Student: How does a binder grip a patch made largely of glycine, alanine and proline? Our target, an ArsR family transcriptional regulator, offers such a site where a helix runs into a loop, and our binder is a nanobody.

Target sequence: MVEREESESDLNAIFGALANPTRRALVEQLAGGPESVGDLAEPHDMSLAAVSKHLQVLEDAGLISVEKDGRVRRCHLDAAPLSDAFGWLTRYRVFWEDRFDALEDHLEKDGQ

Starting nanobody: EVQLVESGGGLVQAGGSLRLSCVASGITISSSKMAWYRQPPGNERDWVATIKGDKTDYADSVKGRFTVSRDNAKNTLYLQMNSLEPEDTATYYCWDQKYWIWGQGTLVTVSS

The predicted pose of the binder on its target:
């Protein structure tokens, strides 16, 4: 039931926005505080227009917000939607927790 | 063991000052982008200040009152907090981007 919490379109937007290495890098940059579009673009070898398109995808997914600071636009991380993606992912933790148990068993047999 | 440990929090009267320390162990913080965040009681974690190299940036609410600095020889990040206000009451956390780790936090309470 797509509908008991959030729509599937919300998760599609979040995962779609993160399915790009440039957009993941932009989110990571904003984890250290707000930055202007110009500053965000600096480490990326692409035009300001190209970076702005990536930022629009992130904004549409709700992962960033943009405020005007005079003639400059500053981007802020909004991490709240990430909790939905995290919630979806953590349902599957049970399928890989055994890897740590298997490694632990191997180490215990080392004493022979 | 890799960790950040904050200290220097406490109870202070409005208008007072505190200096917070964040000591890193198991990692080297030189050249890392590091940040201070704070979480007021019952609220979300808010960005306060960032340092990368010799560049610093601050949230509008603390600009002019707070100063972030780093001593690479001591592997320690500092936050000097002056002219404290009751609204500055929060648990303060340091964060390192390179290793993506958080400290445990140190509580600052500003009484009127």
């Amino acid at each position: 039931m797509v509908e008991r919490e959030e729509s599937e379109s919300d998760l599609n937007a979040i995962f779609g926005a993160l399915a790009n290495p440039t957009r993941r890098a932009l989110v990571e940059q904003l984890a250290g505080g707000p930055e202007s579009v110009g500053d965000l673009a600096e480490p990326h070898d692409m035009s300001l227009a190209a970076v702005s398109k990536h930022l629009q995808v992130l904004e549409d997914a709700g992962l960033i917000s943009v405020e005007k600071d005079g003639r400059v636009r500053r981007c802020h991380l909004d991490a709240a939607p990430l909790s939905d993606a995290f919630g979806w992912l953590t349902r599957y933790r049970v399928f890989w927790e055994d890897r740590f148990d298997a490694l632990e068993d191997h180490l215990e047999k080392d004493g022979q | 063991e890799v960790q950040l440990v904050e200290s220097g929090g406490g109870l202070v009267q409005a208008g007072g000052s505190l200096r917070l320390s964040c000591v890193a162990s198991g990692i080297t913080i030189s050249s890392s982008k590091m940040a201070w965040y704070r979480q007021p009681p019952g609220n979300e974690r808010d960005w306060v200040a960032t340092i990368k190299g010799d560049k610093t940036d601050y949230a509008d609410s603390v600009k002019g009152r707070f100063t972030v600095s780093r001593d690479n020889a001591k592997n320690t990040l500092y936050l000097q907090m002056n002219s404290l206000e009751p609204e500055d009451t929060a648990t303060y956390y340091c964060w390192d981007q390179k290793y993506w780790i958080w400290g445990q936090g140190t509580l600052v309470t500003v009484s009127s």

Tutor: Small residues leave backbone accessible for hydrogen bonds and close packing, while charged neighbours offer salt bridges. Numbering is sequential along each chain, with no antibody scheme. None of these binders has been made or assayed, so structures and outcomes alike are computed.

At the start, the binder's K33, Y37, W47, T50 and Q97 hydrogen-bond to target backbone between E28 and G32. Its W47, W95 and W100 supply aromatic packing, and its K33 and D57 pair with the target's E35 and R74.

Student: If K33S, in the binder's CDR1, were the only difference, would binding stay the same?

Tutor: No, it is predicted to decrease. K33 hydrogen-bonds to the target's Q29 backbone, packs on G32 and forms a salt bridge with E35. The variant cannot be placed reliably, but serine presumably lacks the reach and charge for those jobs.

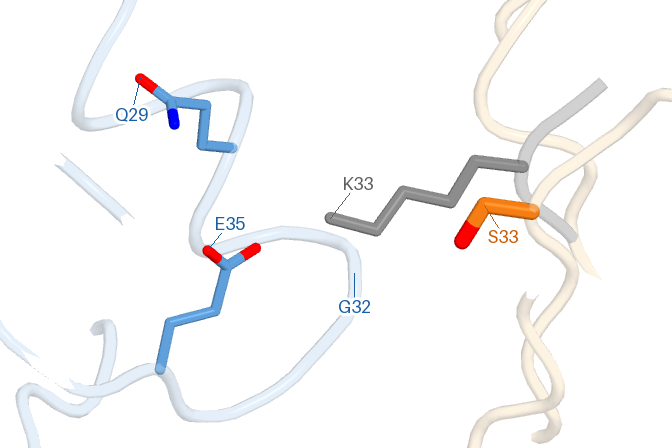
The binder's K33S beside target Q29, G32 and E35, with the old side chain gray, the new one orange and target residues blue. Throughout, dashed lines are the polar contacts of just the one model drawn; only those that persist from model to model count as bonds in the text.

Student: If we make W100Y in CDR3, do we lose affinity?

Tutor: Yes, predicted affinity falls. W100 lies against the target's E28 and A31, whereas tyrosine yields no dependable binding arrangement. Its single ring may cover too little of the helix.

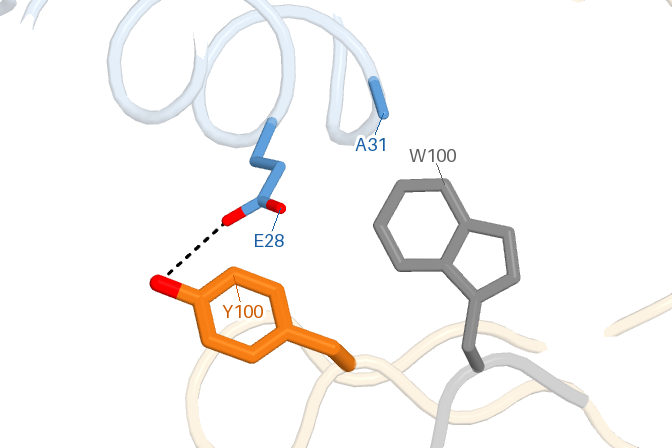
W100Y beside target E28 and A31.

Student: What does D57V, in CDR2, do to binding strength?

Tutor: Computed binding strength decreases. D57 forms a salt bridge with R74, on a target strand. The variant's position is uncertain, but neutral valine cannot supply that charge pairing.

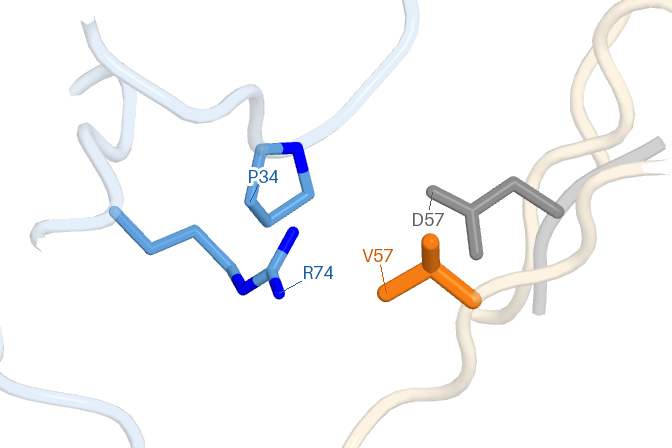
D57V beside target P34 and R74.

Student: Is Q97I, in CDR3, beneficial for engaging the target?

Tutor: No, it is predicted to be detrimental. Q97 hydrogen-bonds to the target's E28 backbone, and isoleucine gives no convincing complex. A branched hydrocarbon probably suits this polar contact poorly.

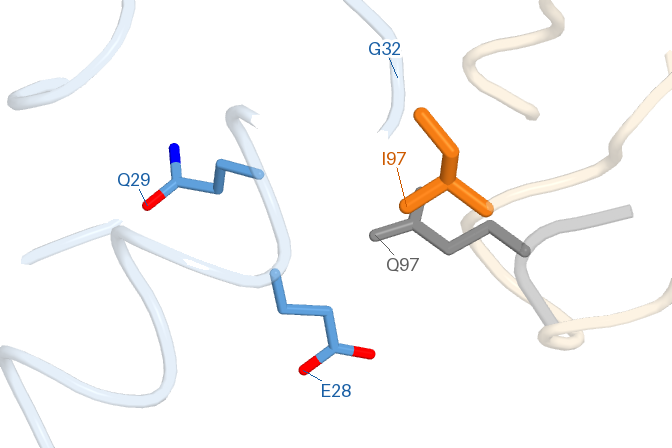
Q97I beside target E28, Q29 and G32.

Student: With D57I alone, would binding be unchanged?

Tutor: No, it is expected to weaken, and the placement is again unreliable. Isoleucine offers more surface than valine, yet still no counter-charge for the target's R74.

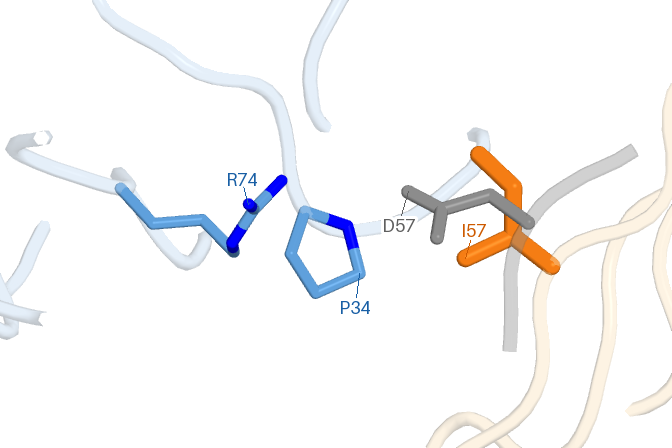
D57I beside target P34 and R74.

Student: Does W95R, in CDR3, cost us affinity?

Tutor: Yes, modelled affinity drops. W95 rests on the target's A31 and G32, while arginine leaves the complex unresolved. A flexible, charged chain is probably a poor substitute for a flat ring over these small residues.

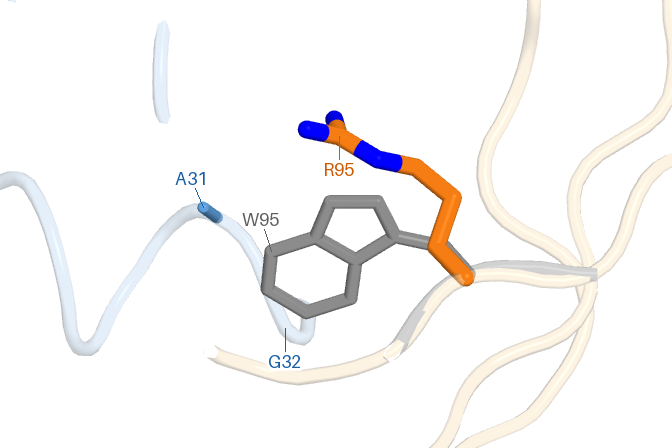
W95R, laid onto the earlier design's pose, beside target A31 and G32.

Student: How does T50S, in CDR2, affect binding strength?

Tutor: Predicted strength is essentially unaffected. T50 hydrogen-bonds to the target's G32 backbone, which serine only grazes, and the binder's Q97 loses its bond to E28. New contacts may compensate: the binder's K33 bonds to the G33 backbone, A35 packs on G32, and K52 pairs with E35. We keep the starting design.

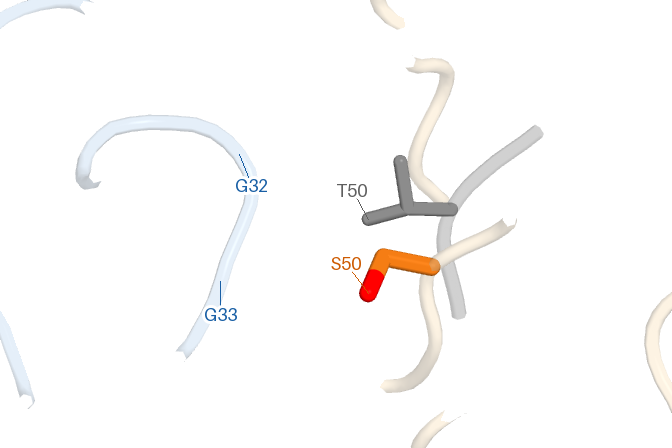
T50S beside target G32 and G33.

Student: Can D57F be regarded as helpful?

Tutor: No, it is computed to be harmful, with no trustworthy placement. An aromatic ring can stack on arginine, but like valine and isoleucine, it apparently cannot replace the salt bridge to the target's R74.

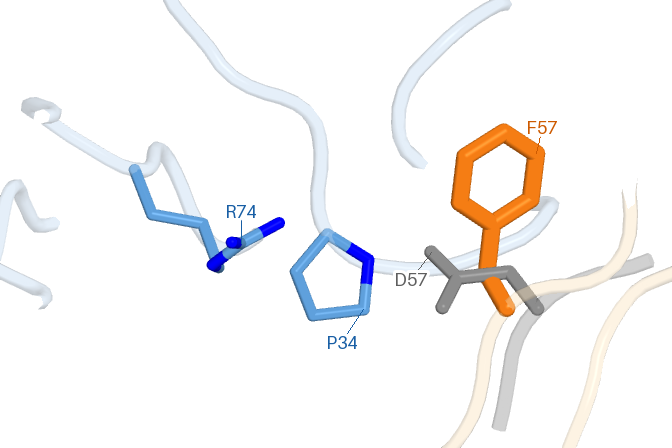
D57F beside target P34 and R74.

Student: If only Q97N differed, would binding remain the same?

Tutor: No, it is predicted to increase. Glutamine bonds to the target's E28 backbone; asparagine bonds to the backbone of E28, Q29 and G32 and packs on A31 and G32. The shorter amide seems to fit the helix end more closely.

Elsewhere, the binder's K33 adds a bond to the G33 backbone and packing on E35, and its A35 meets G32. Its W47 loses a hydrogen bond to G32, and W95 stops packing there. Q97N is carried forward in the best design so far.

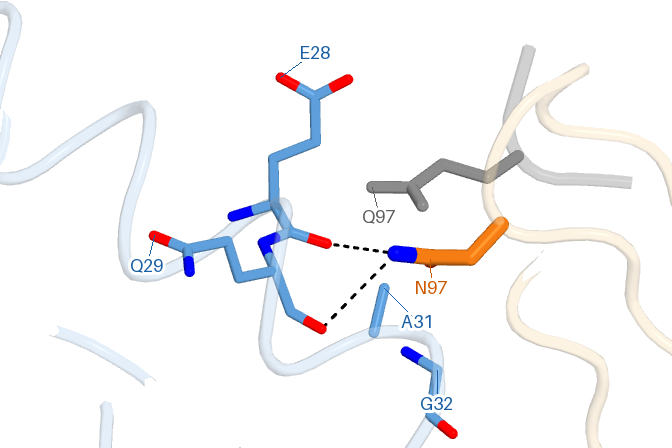
Q97N beside target E28, Q29, A31 and G32.

Student: If we now make T50I, do we lose affinity?

Tutor: Yes, predicted affinity falls sharply, and no credible complex emerges. Isoleucine removes the hydroxyl available to the target's G32 backbone and adds bulk. Since serine is tolerated, a small polar side chain seems preferred.

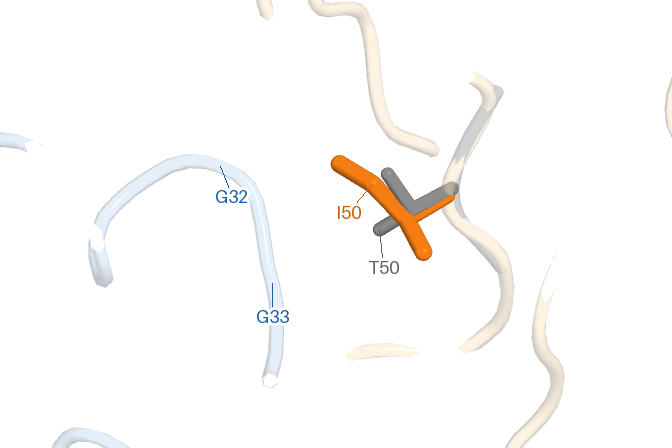
T50I, laid onto the earlier design's pose, beside target G32 and G33.

Student: What is the impact of T28S in the binder's CDR1?

Tutor: Computed binding strength is about the same. Neither side chain makes lasting contact with the target, so losing a methyl group plausibly matters little. T28 stays.

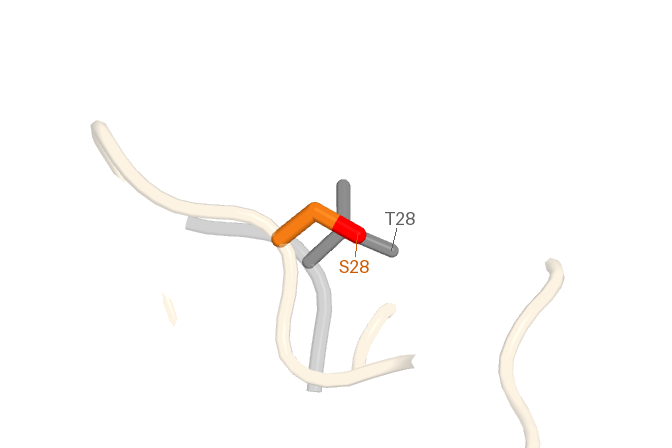
T28S, with no target residue close enough to draw.

Student: Is W100L good for engagement?

Tutor: No, it is predicted to be strongly detrimental. Tryptophan covers the target's E28 and A31, whereas the leucine variant has no reliable placement. Together with the tyrosine trial, this suggests that the broad indole ring matters beyond simple hydrophobicity.

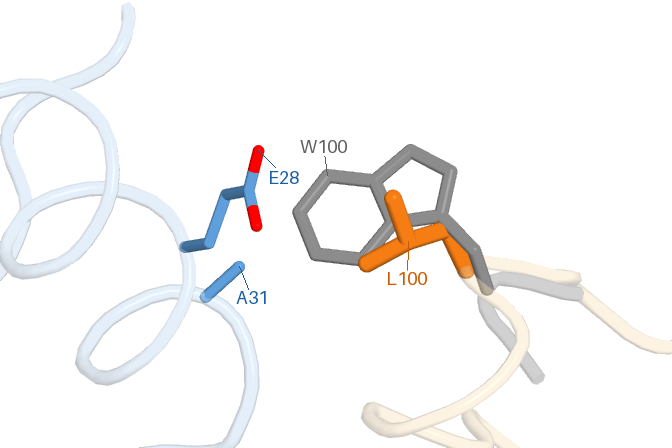
W100L beside target E28 and A31.

Student: Would K55F, in CDR2, leave binding as it is?

Tutor: No, it is expected to decrease greatly. In the best design so far, K55 forms a salt bridge with the target's D39. The variant's contacts are uncertain, but trading a positive charge for a hydrophobic ring beside an aspartate is a likely cause.

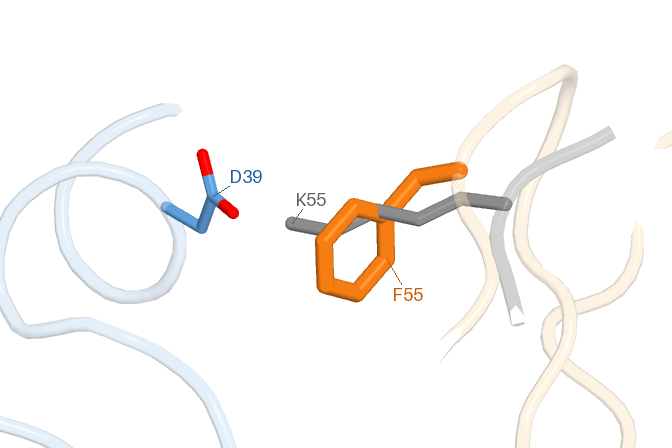
K55F beside target D39.

Student: Do we lose affinity with W95F?

Tutor: No, we gain a great deal of predicted affinity. Here tryptophan packs on the target's A31 and hydrogen-bonds to its backbone. Phenylalanine gives up that bond but packs on both A31 and G32. Meanwhile, the binder's N97 loses its bonds to Q29 and G32 and its packing on A31.

The smaller ring may seat better, though the contacts alone do not explain so large a gain. W95F joins Q97N in the best design so far.

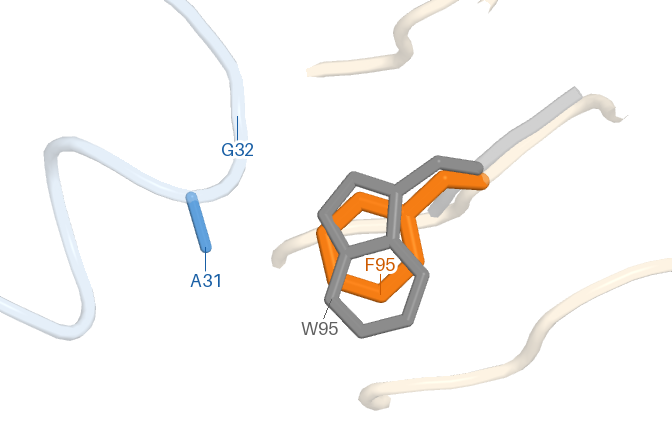
W95F beside target A31 and G32.

Student: What does F95Y then do to binding strength?

Tutor: Modelled strength decreases. Both rings pack on the target's A31 and G32. The binder's N97 regains a bond to the G32 backbone, but its W100 loses contact with A31. The added hydroxyl may disturb neighbouring packing, so F95 stays.

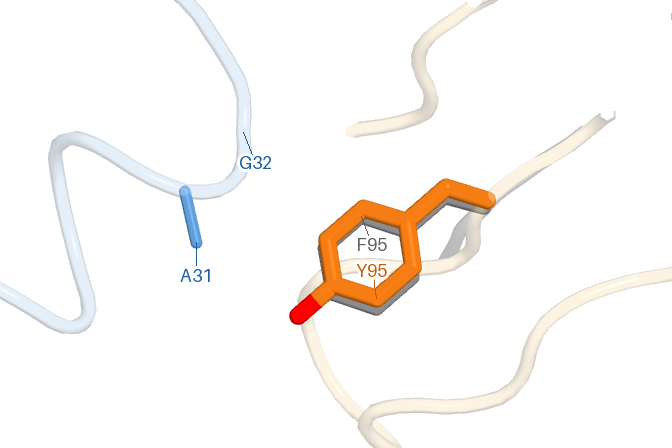
F95Y beside target A31 and G32.

Student: Can N97L be considered beneficial?

Tutor: No, the prediction is a large loss. Asparagine bonds to the target's E28 backbone and packs on G32; leucine only packs, on A31 and G32. The binder's W47 and T50 gain packing on G32, but its A35 and F95 lose theirs, and K33 loses its bond to G33. As with isoleucine, hydrocarbon apparently cannot stand in for the amide.

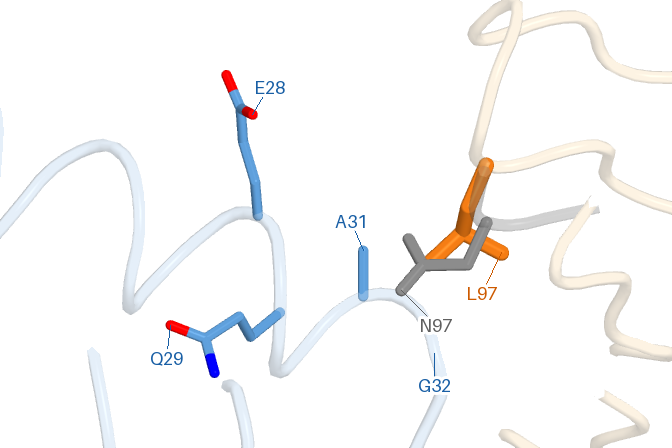
N97L beside target E28, Q29, A31 and G32.

Student: If the binder's A35I, in CDR1, were the only change, would binding hold?

Tutor: No, it is predicted to drop steeply. A35 sits against the target's G32, and isoleucine gives no dependable arrangement. Where a methyl group already reaches the target, a larger branched chain probably has no room.

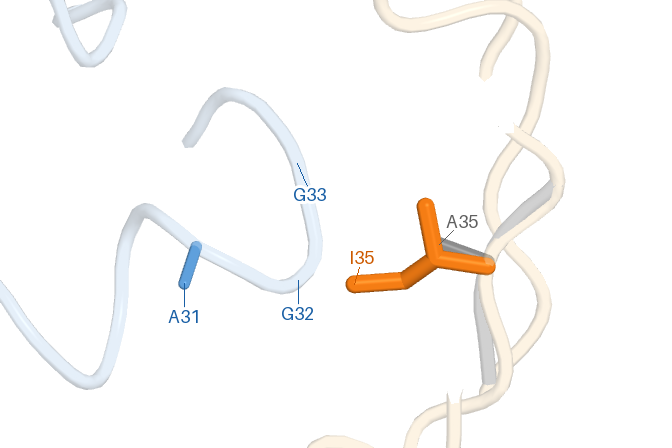
A35I, laid onto the earlier design's pose, beside target A31, G32 and G33.

Student: If we make T50S with N97 and F95 in place, do we lose affinity?

Tutor: No, predicted affinity is roughly kept. This time serine preserves threonine's hydrogen bond to the target's G32 backbone, although the binder's K33 loses its bond to Q29. With no clear advantage, the mutation is not retained.

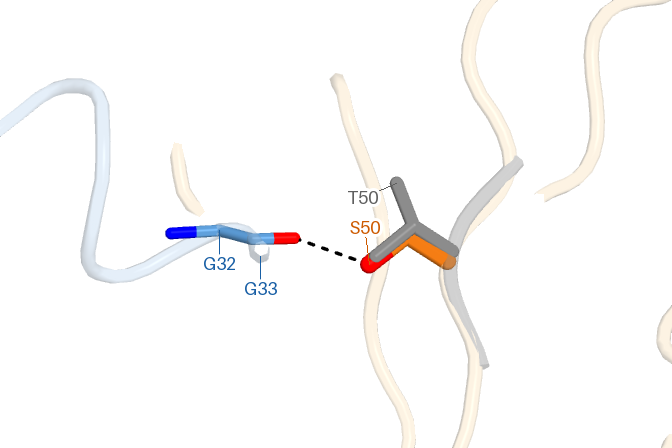
T50S beside target G32 and G33.

Student: Which design is best overall?

Tutor: The one carrying W95F and Q97N. Its predicted binding is far better than the starting design's, though the modelled interface is only moderately certain.

Final nanobody: EVQLVESGGGLVQAGGSLRLSCVASGITISSSKMAWYRQPPGNERDWVATIKGDKTDYADSVKGRFTVSRDNAKNTLYLQMNSLEPEDTATYYCFDNKYWIWGQGTLVTVSS

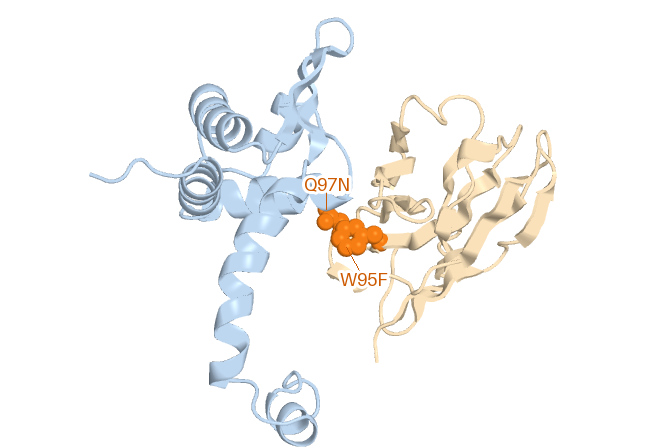
The whole final complex, with the target pale blue, the binder pale orange and the side chains that differ from the start as orange spheres.

Student: So what does this target want from a binder?

Tutor: The predictions favor a close fit around the target's A31 and G32, with polar groups meeting the backbone. On the binder, that means phenylalanine at 95, broad tryptophan at 100, a short amide at 97, little alanine at 35, and threonine or serine at 50. Framework Y37 bonds to the target's A31 backbone and W47 packs on G33 and P34, though neither is varied here.

Around that centre, the predictions favor complementary charges: the binder's K33 for the target's E35, and D57 for R74. K55 also appears worth keeping, although its bridge to D39 is not among the final design's contacts.

They disfavor removing those charges, placing hydrocarbon side chains at 50 or 97, enlarging 35, shrinking 100, or putting arginine or tyrosine at 95. The fit of each side chain seems to matter more than the number of hydrogen bonds.